Side-chain edits in a minibinder against a Sce7726 family protein

The target is a Sce7726 family protein from Chitinophagaceae.

Target sequence: MRENVVRHAFHNQVLKKAHNDTRTFVINELGLKNGESRADIAVLNGKMIGYEIKTENDTLNRLPSQVASYTQIFDCAYIIVAENHFKNCLQIIPDWWGVFLIKNKSADSYIFKKVRNPKLNKNQNAFCIAQLLWKEEALDLAQNVLGLKIKSKTTRHELYQIISNHVSSRELSPMVLKYLKIRQEWRKDHLPLL

Starting binder sequence: SFAPESIRLLRESLAAPPEERRPLEMRFLYLLYLEESPVADVVRQILREARSDPSPEGRRETYRRILRYLEEAERRGEEGQ

Predicted starting complex, target first:
């Protein structure tokens, strides 16, 4: 089971409608916590939804730390998991994660069964959400959306602190989501699997 | 109606020197994604269709087409008033 084949199939099947919706953006390999970790797939449509893929040949050793990173950022999360990891993944992921089970249709052909829907995450971290922004984006948010007076020598880290101290994670998430959508308008390579 | 501030930002970005364009475009796009109108939906569709040519010249031409559309939509709204 090759991850790139599973990922491509997931984009073309489960995420087909998301790719066709003009208000929804689908991102591969979204950097989290200033690049310290990555989400395999992110879907941006009023909410930030993260997807983690665990194929047959993957280990689950990094899954607990990945869950911790996803918890700080996403409104909802899914695991997309091969059958051999299914039982062990359920012991690691929180109850609020949704689950897709990877099923073989034939050799190198996969379908997906939704085992359960996600719940809304209640433990997001505003500083970690702000860290999704480039400095230019964080500056624009602070000055033009939040109406804050920002000194010219304010660092990226200071901007994240100022933003996260001014708004809750619940308020900040939809603001940051708009910047991530704008970012996609400037880039060609955000939809490679259609 | 589409926000007049957004039209001014777009017009300003097209007239601006290269180093000043990106902040103005970012403000325009932010307001666009905040806007929930049929006019804004058309603008977002123009952007989606134009993604095939991400070059700086292609992007500027796309923004010129959007500005023409928004100015025409504003004029039609005034004529209907």
């Amino acid at each position: 089971m090759r991850e790139n084949v599973v990922r491509h199939a997931f984009h073309n099947q489960v995420l087909k409608k998301a790719h066709n919706d003009t208000r929804t953006f689908v991102i591969n390999e979204l950097g989290l916590k200033n690049g310290e970790s990555r989400a395999d797939i992110a879907v941006l449509n009023g909410k930030m939804i993260g997807y983690e893929i665990k194929t047959e040949n993957d280990t689950l050793n990094r899954l607990p730390s990945q869950v911790a990173s996803y918890t700080q950022i996403f409104d909802c999360a899914y695991i997309i998991v091969a059958e051999n990891h299914f039982k062990n993944c359920l012991q690691i992921i929180p109850d609020w994660w949704g689950v897709f089970l990877i099923k073989n249709k034939s050799a190198d052909s996969y379908i997906f069964k939704k085992v359960r829907n996600p719940k809304l995450n209640k433990n997001q971290n505003a500083f970690c959400i702000a860290q999704l922004l480039w400095k230019e984006e964080a500056l624009d948010l602070a000055q033009n959306v939040l109406g804050l007076k920002i000194k010219s020598k304010t660092t990226r880290h200071e901007l994240y602190q100022i933003i996260s101290n001014h708004v809750s994670s619940r308020e900040l998430s939809p603001m940051v989501l708009k910047y991530l959508k704008i970012r996609q308008e400037w880039r060609k390579d955000h939809l490679p699997l259609l | 109606s589409f926000a007049p501030e957004s039209i001014r930002l777009l017009r300003e970005s097209l007239a601006a020197p290269p180093e000043e364009r990106r902040p103005l475009e970012m403000r325009f796009l932010y307001l666009l994604y905040l806007e929930e109108s049929p006019v804004a939906d058309v603008v977002r569709q123009i952007l989606r269709e134009a993604r095939s040519d991400p070059s700086p010249e292609g992007r500027r031409e796309t923004y010129r087409r959007i500005l023409r559309y928004l100015e025409e939509a504003e004029r039609r709204g005034e004529e209907g008033q």

Nothing here has been tested experimentally, so all structures and effects on binding are computed predictions.

The first round edits the binder from R to K at position 22 and E to K at position 36. This variant should bind less tightly than the starting design. R22, in the second helix, forms a salt bridge with target E136 and rests against W186, while loop residue E36 pairs with target R23. The variant has no reliable pose, but K36 would plausibly repel that arginine.

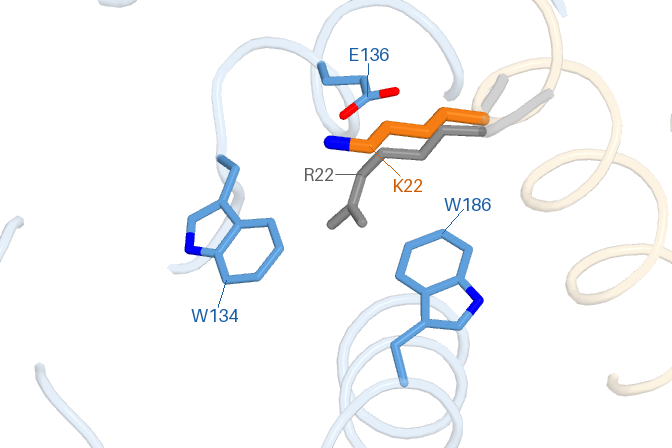
R to K at binder position 22, overlaid on the earlier pose near target W134, E136 and W186, with the old side chain gray, the new one orange and target residues blue. Each close-up shows one of several predicted models, with close polar atoms joined by dashes; the text goes by what most predictions agree on, which may be fewer bonds.

Round two combines R to K at position 22 with Y to W at position 30. The pair appears to impair predicted binding severely. Y30 lies against target V145, K178, Y179 and I182, a largely hydrophobic patch suited to an aromatic ring. With no dependable pose, the effects of the larger ring and the lysine cannot be separated.

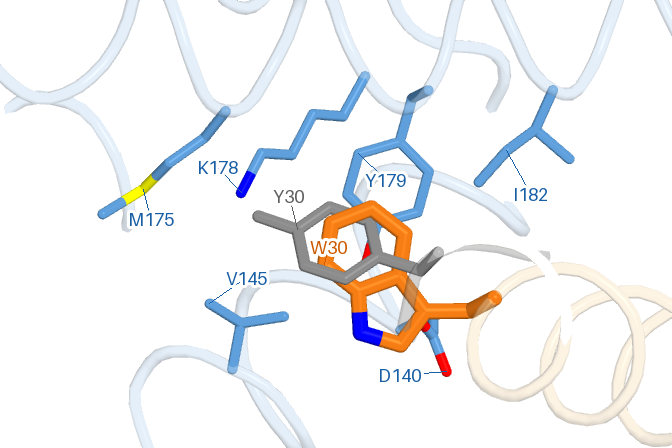
Y to W at position 30, among target V145, K178, Y179 and I182.

Round three changes L to E at position 29 and R to A at position 51. Predicted affinity decreases sharply. Binder L29 contacts target I182 and W186, and R51, in the third helix, contacts target F25. The variant's placement is uncertain, but a carboxylate probably suits that nonpolar surface poorly, and alanine has little reach.

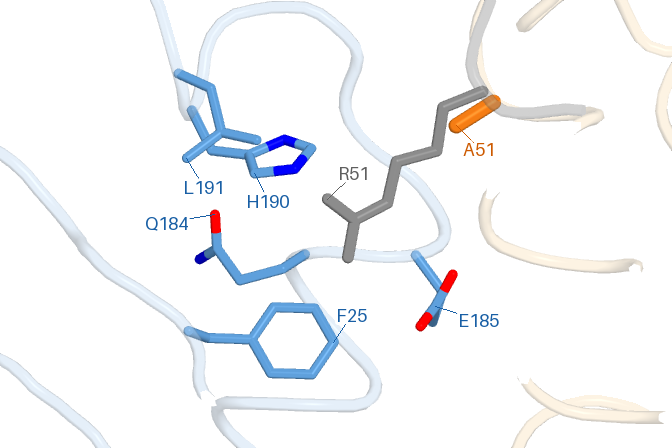
R to A at position 51, overlaid on the earlier pose near target F25 and E185.

Round four introduces R to E at positions 27 and 59. The variant should bind far less tightly than the current lead, still the starting design. R27 pairs with target D140 and touches N144, while R59, in the fourth helix, leans on target W186. No convincing pose emerges; reversing the charge beside D140 may turn attraction into repulsion.

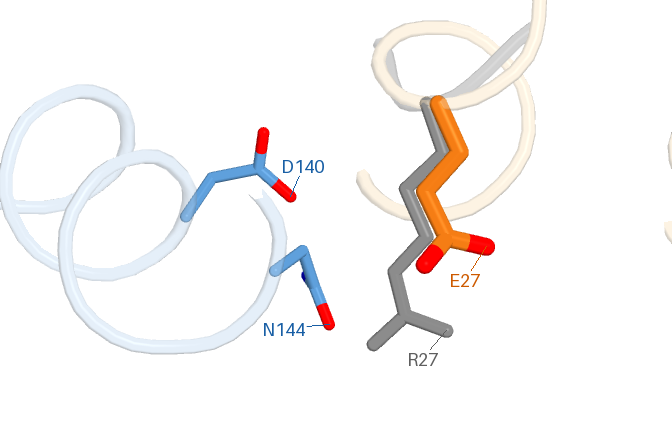
R to E at position 27, overlaid on the earlier pose near target D140 and N144.

In round five, R to Y at position 48 and R to L at position 51 appear to weaken modelled binding greatly. R48 hydrogen-bonds to the backbone of target D21 and T22, and R51 meets target F25. The new contacts are unresolved, although neither replacement offers arginine's long, flexible hydrogen-bond donor.

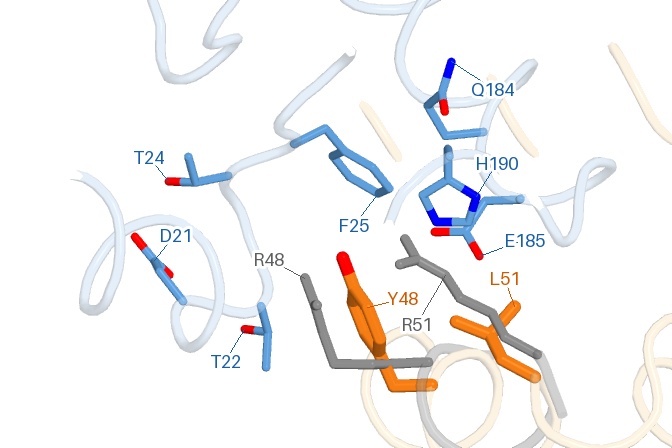
R to Y at position 48 and R to L at position 51, overlaid on the earlier pose near target D21, T22 and F25.

Round six makes R to Q at position 27 and L to Y at position 47. Computed affinity falls steeply. Glutamine gives up the charge that pairs with target D140, and tyrosine may crowd the spot where L47 meets target E185. Neither explanation can be checked without a trustworthy pose.

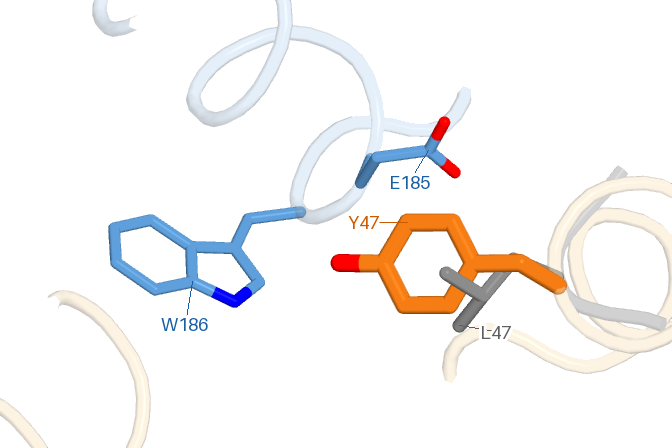
L to Y at position 47, overlaid on the earlier pose near target E185 and W186.

Round seven pairs M to E at position 26 with L to K at position 47. The variant should bind much more weakly than the current lead. M26 nestles among target E136, E137, D140, Y179 and W186, so glutamate would bring negative charge to an already acidic site. K47 could in principle pair with target E185, but no reliable pose is found.

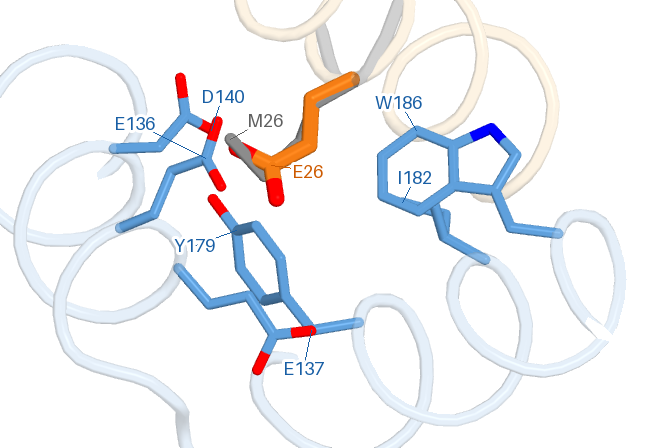
M to E at position 26, overlaid on the earlier pose near target E136, E137, D140 and Y179.

In round eight, Q to L at position 45 and A to G at position 50 appear to improve predicted binding, and both enter the current lead. Q45 grazes target T22, whereas L45 has no persistent contact. G50 brushes target W186, which A50 does not steadily reach. Such faint contacts do not explain the gain.

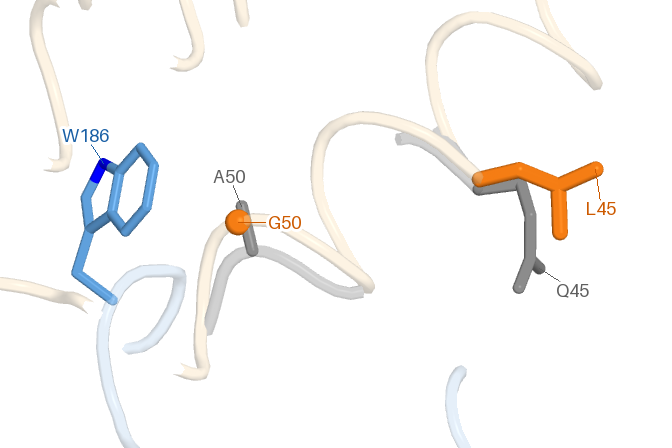
Q to L at position 45 and A to G at position 50, with the old binder overlaid on the new pose near target W186.

Round nine changes R to N at position 51 and P to T at position 54. Predicted affinity decreases. In the current lead, R51 engages target E185 through a salt bridge and a backbone hydrogen bond; the shorter, neutral asparagine only skims it. In the following loop, T54 keeps proline's contact with target K188 but loses W186. A new salt bridge from binder R59 to target D189 seems insufficient compensation.

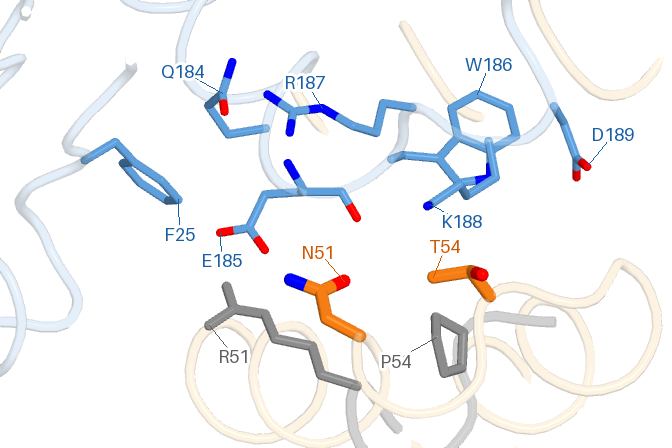
R to N at position 51 and P to T at position 54, near target E185, W186 and K188.

Round ten makes L to G at position 34 and V to T at position 43. The variant should bind far more tightly, and it becomes the current lead. L34 rests against target K178, which glycine scarcely reaches, and binder Y33 loses contact with target K178 and I182. Neither residue at position 43 steadily meets the target. The contacts leave this large gain unexplained, and neither edit can be credited alone.

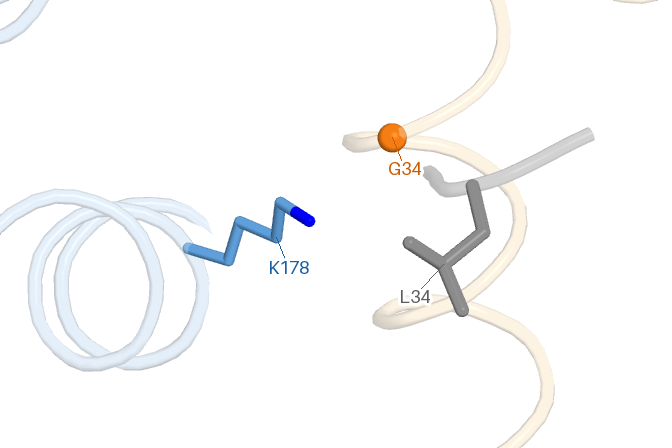
L to G at position 34, beside target K178.

In round eleven, D to G at position 41 and L to I at position 45 appear to leave predicted binding about the same, and neither is retained. Glycine removes D41's salt bridge with target R23, while isoleucine, like leucine in this lead, just grazes target T22. The bridge may be dispensable, or offset by new packing of binder R44 against target R23.

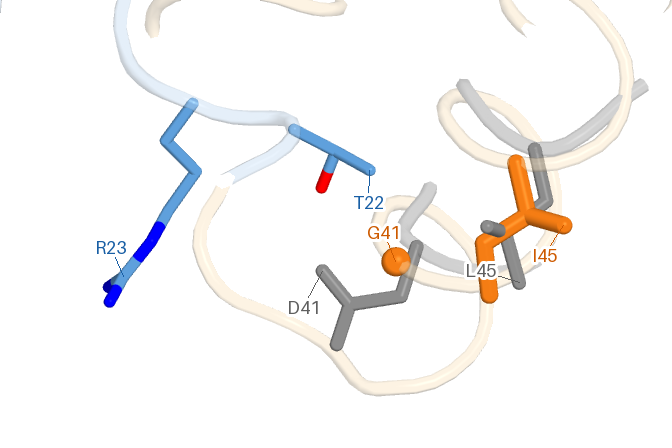
D to G at position 41 and L to I at position 45, near target T22 and R23.

Round twelve introduces M to Y at position 26 and Y to W at position 30. Modelled affinity drops substantially. W30 keeps the target partners of Y30, but Y26 loses target E136, E137 and D140, touching Y179 and I182 instead. Binder R22 also loses its bridge to target E136. A rigid ring may fit this acidic edge less well than flexible methionine.

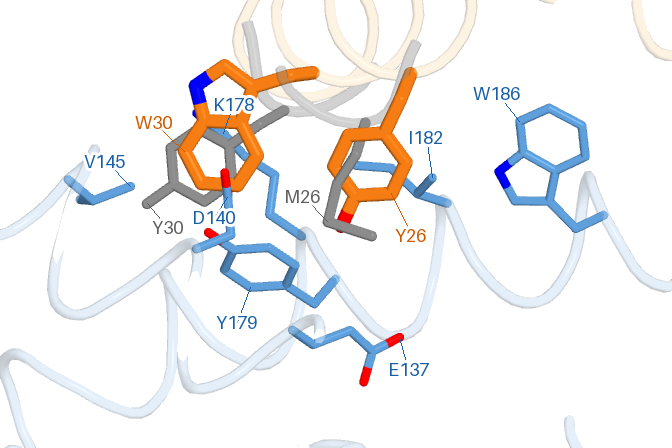
M to Y at position 26 and Y to W at position 30, near target E137, D140, Y179 and I182.

Round thirteen changes R to P at position 44 and L to Q at position 47. The variant should bind far less tightly than the current lead. Proline removes a positive charge near target R23 but may distort the third helix. Q47 leaves leucine's partner, target E185, and only brushes T22 and F25. The binder shifts, pulling its R22 away from target E136 and W186.

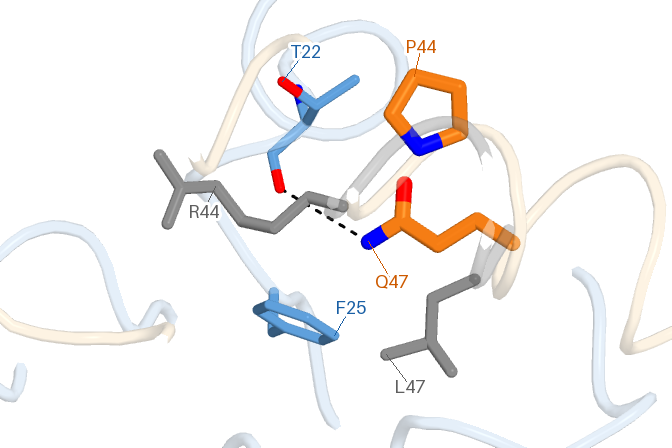
R to P at position 44 and L to Q at position 47, with the old binder overlaid on the new pose near target T22 and F25.

In round fourteen, R to L at position 27 and R to A at position 48 appear to impair computed binding greatly. L27 loses arginine's contact with target N144. Alanine cannot reproduce R48's hydrogen bonds, here to the backbone of target H19 and N20. Binder R22 and M26 also stop packing against target E136, suggesting a wider loosening.

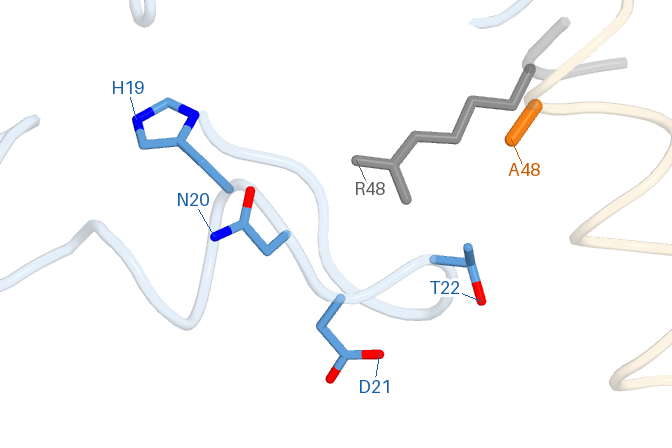
R to A at position 48, near target H19, N20 and T22.

Round fifteen makes P to A at position 23 and L to Q at position 45. Predicted affinity increases, and both edits join the current lead, restoring the original Q45. Binder position 23 has no lasting target contact before or after, and position 45 still grazes target T22. Alanine may favor the second helix, but the contacts offer no clear explanation.

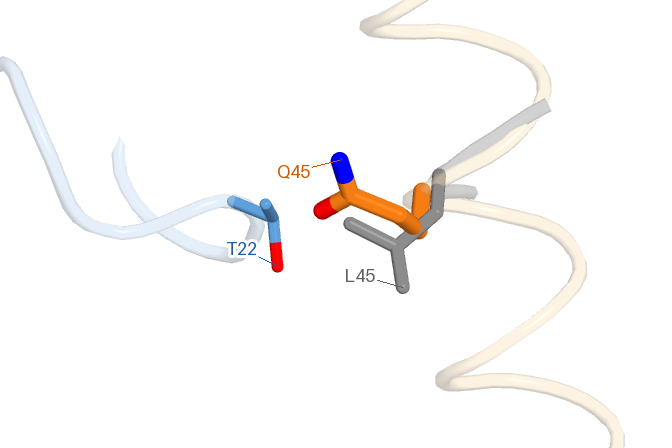
L to Q at position 45, beside target T22.

Round sixteen combines L to Y at position 29 with L to Q at position 47. The variant should bind much less tightly than the current lead. Y29 keeps target I182 and W186 and adds a hydrogen bond to the backbone of P192, while Q47 trades target E185 for backbone bonds to P192 and L194. The pose shifts, and binder Y33 loses target F25 and its hydrogen bond to E185. The new contacts apparently fail to replace the old.

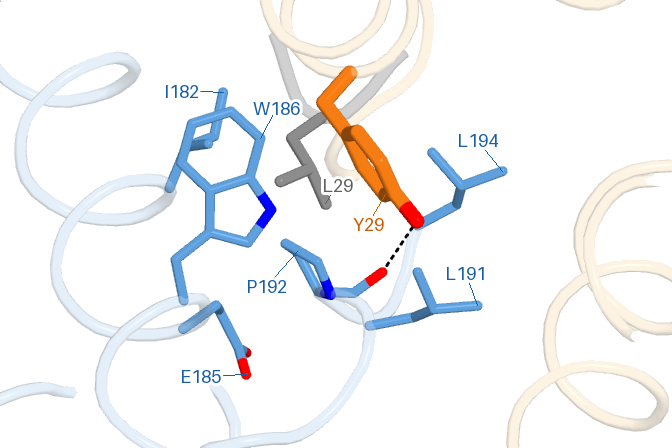
L to Y at position 29, near target I182, W186, P192 and L194.

The best design comes from round fifteen and is predicted to bind far better than the start, with a confidently modelled interface. It carries P to A at position 23, L to G at position 34, V to T at position 43 and A to G at position 50.

Final binder sequence: SFAPESIRLLRESLAAPPEERRALEMRFLYLLYGEESPVADVTRQILREGRSDPSPEGRRETYRRILRYLEEAERRGEEGQ

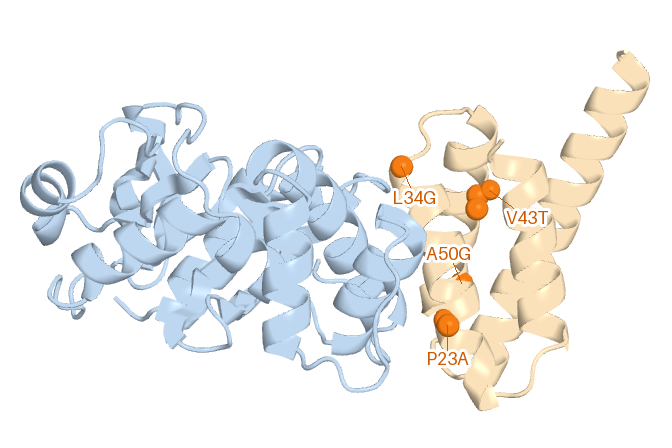
The whole final complex, with the target pale blue, the binder pale orange and side chains that differ from the start as orange spheres.

The predictions favor preserving the binder's second-helix face: R22 for target E136, flexible M26 between the acidic residues and Y179, hydrophobic L29 against I182 and W186, Y30 on the patch around V145, and Y33 reaching F25 and E185. Beyond it, they favor an acidic residue at binder position 36 for target R23, leucine at 47, and arginines at 48, 51 and 59 for the target's H19 backbone, E185 and W186, respectively. Because edits come in pairs, these individual preferences remain inferences. Predicted gains accompany modest changes around the interface, including glycines at binder positions 34 and 50. The changes to avoid are charge reversals, acids or larger rings in the packed center, replacement of L47, and loss of the arginines at 22, 27, 48, 51 and 59.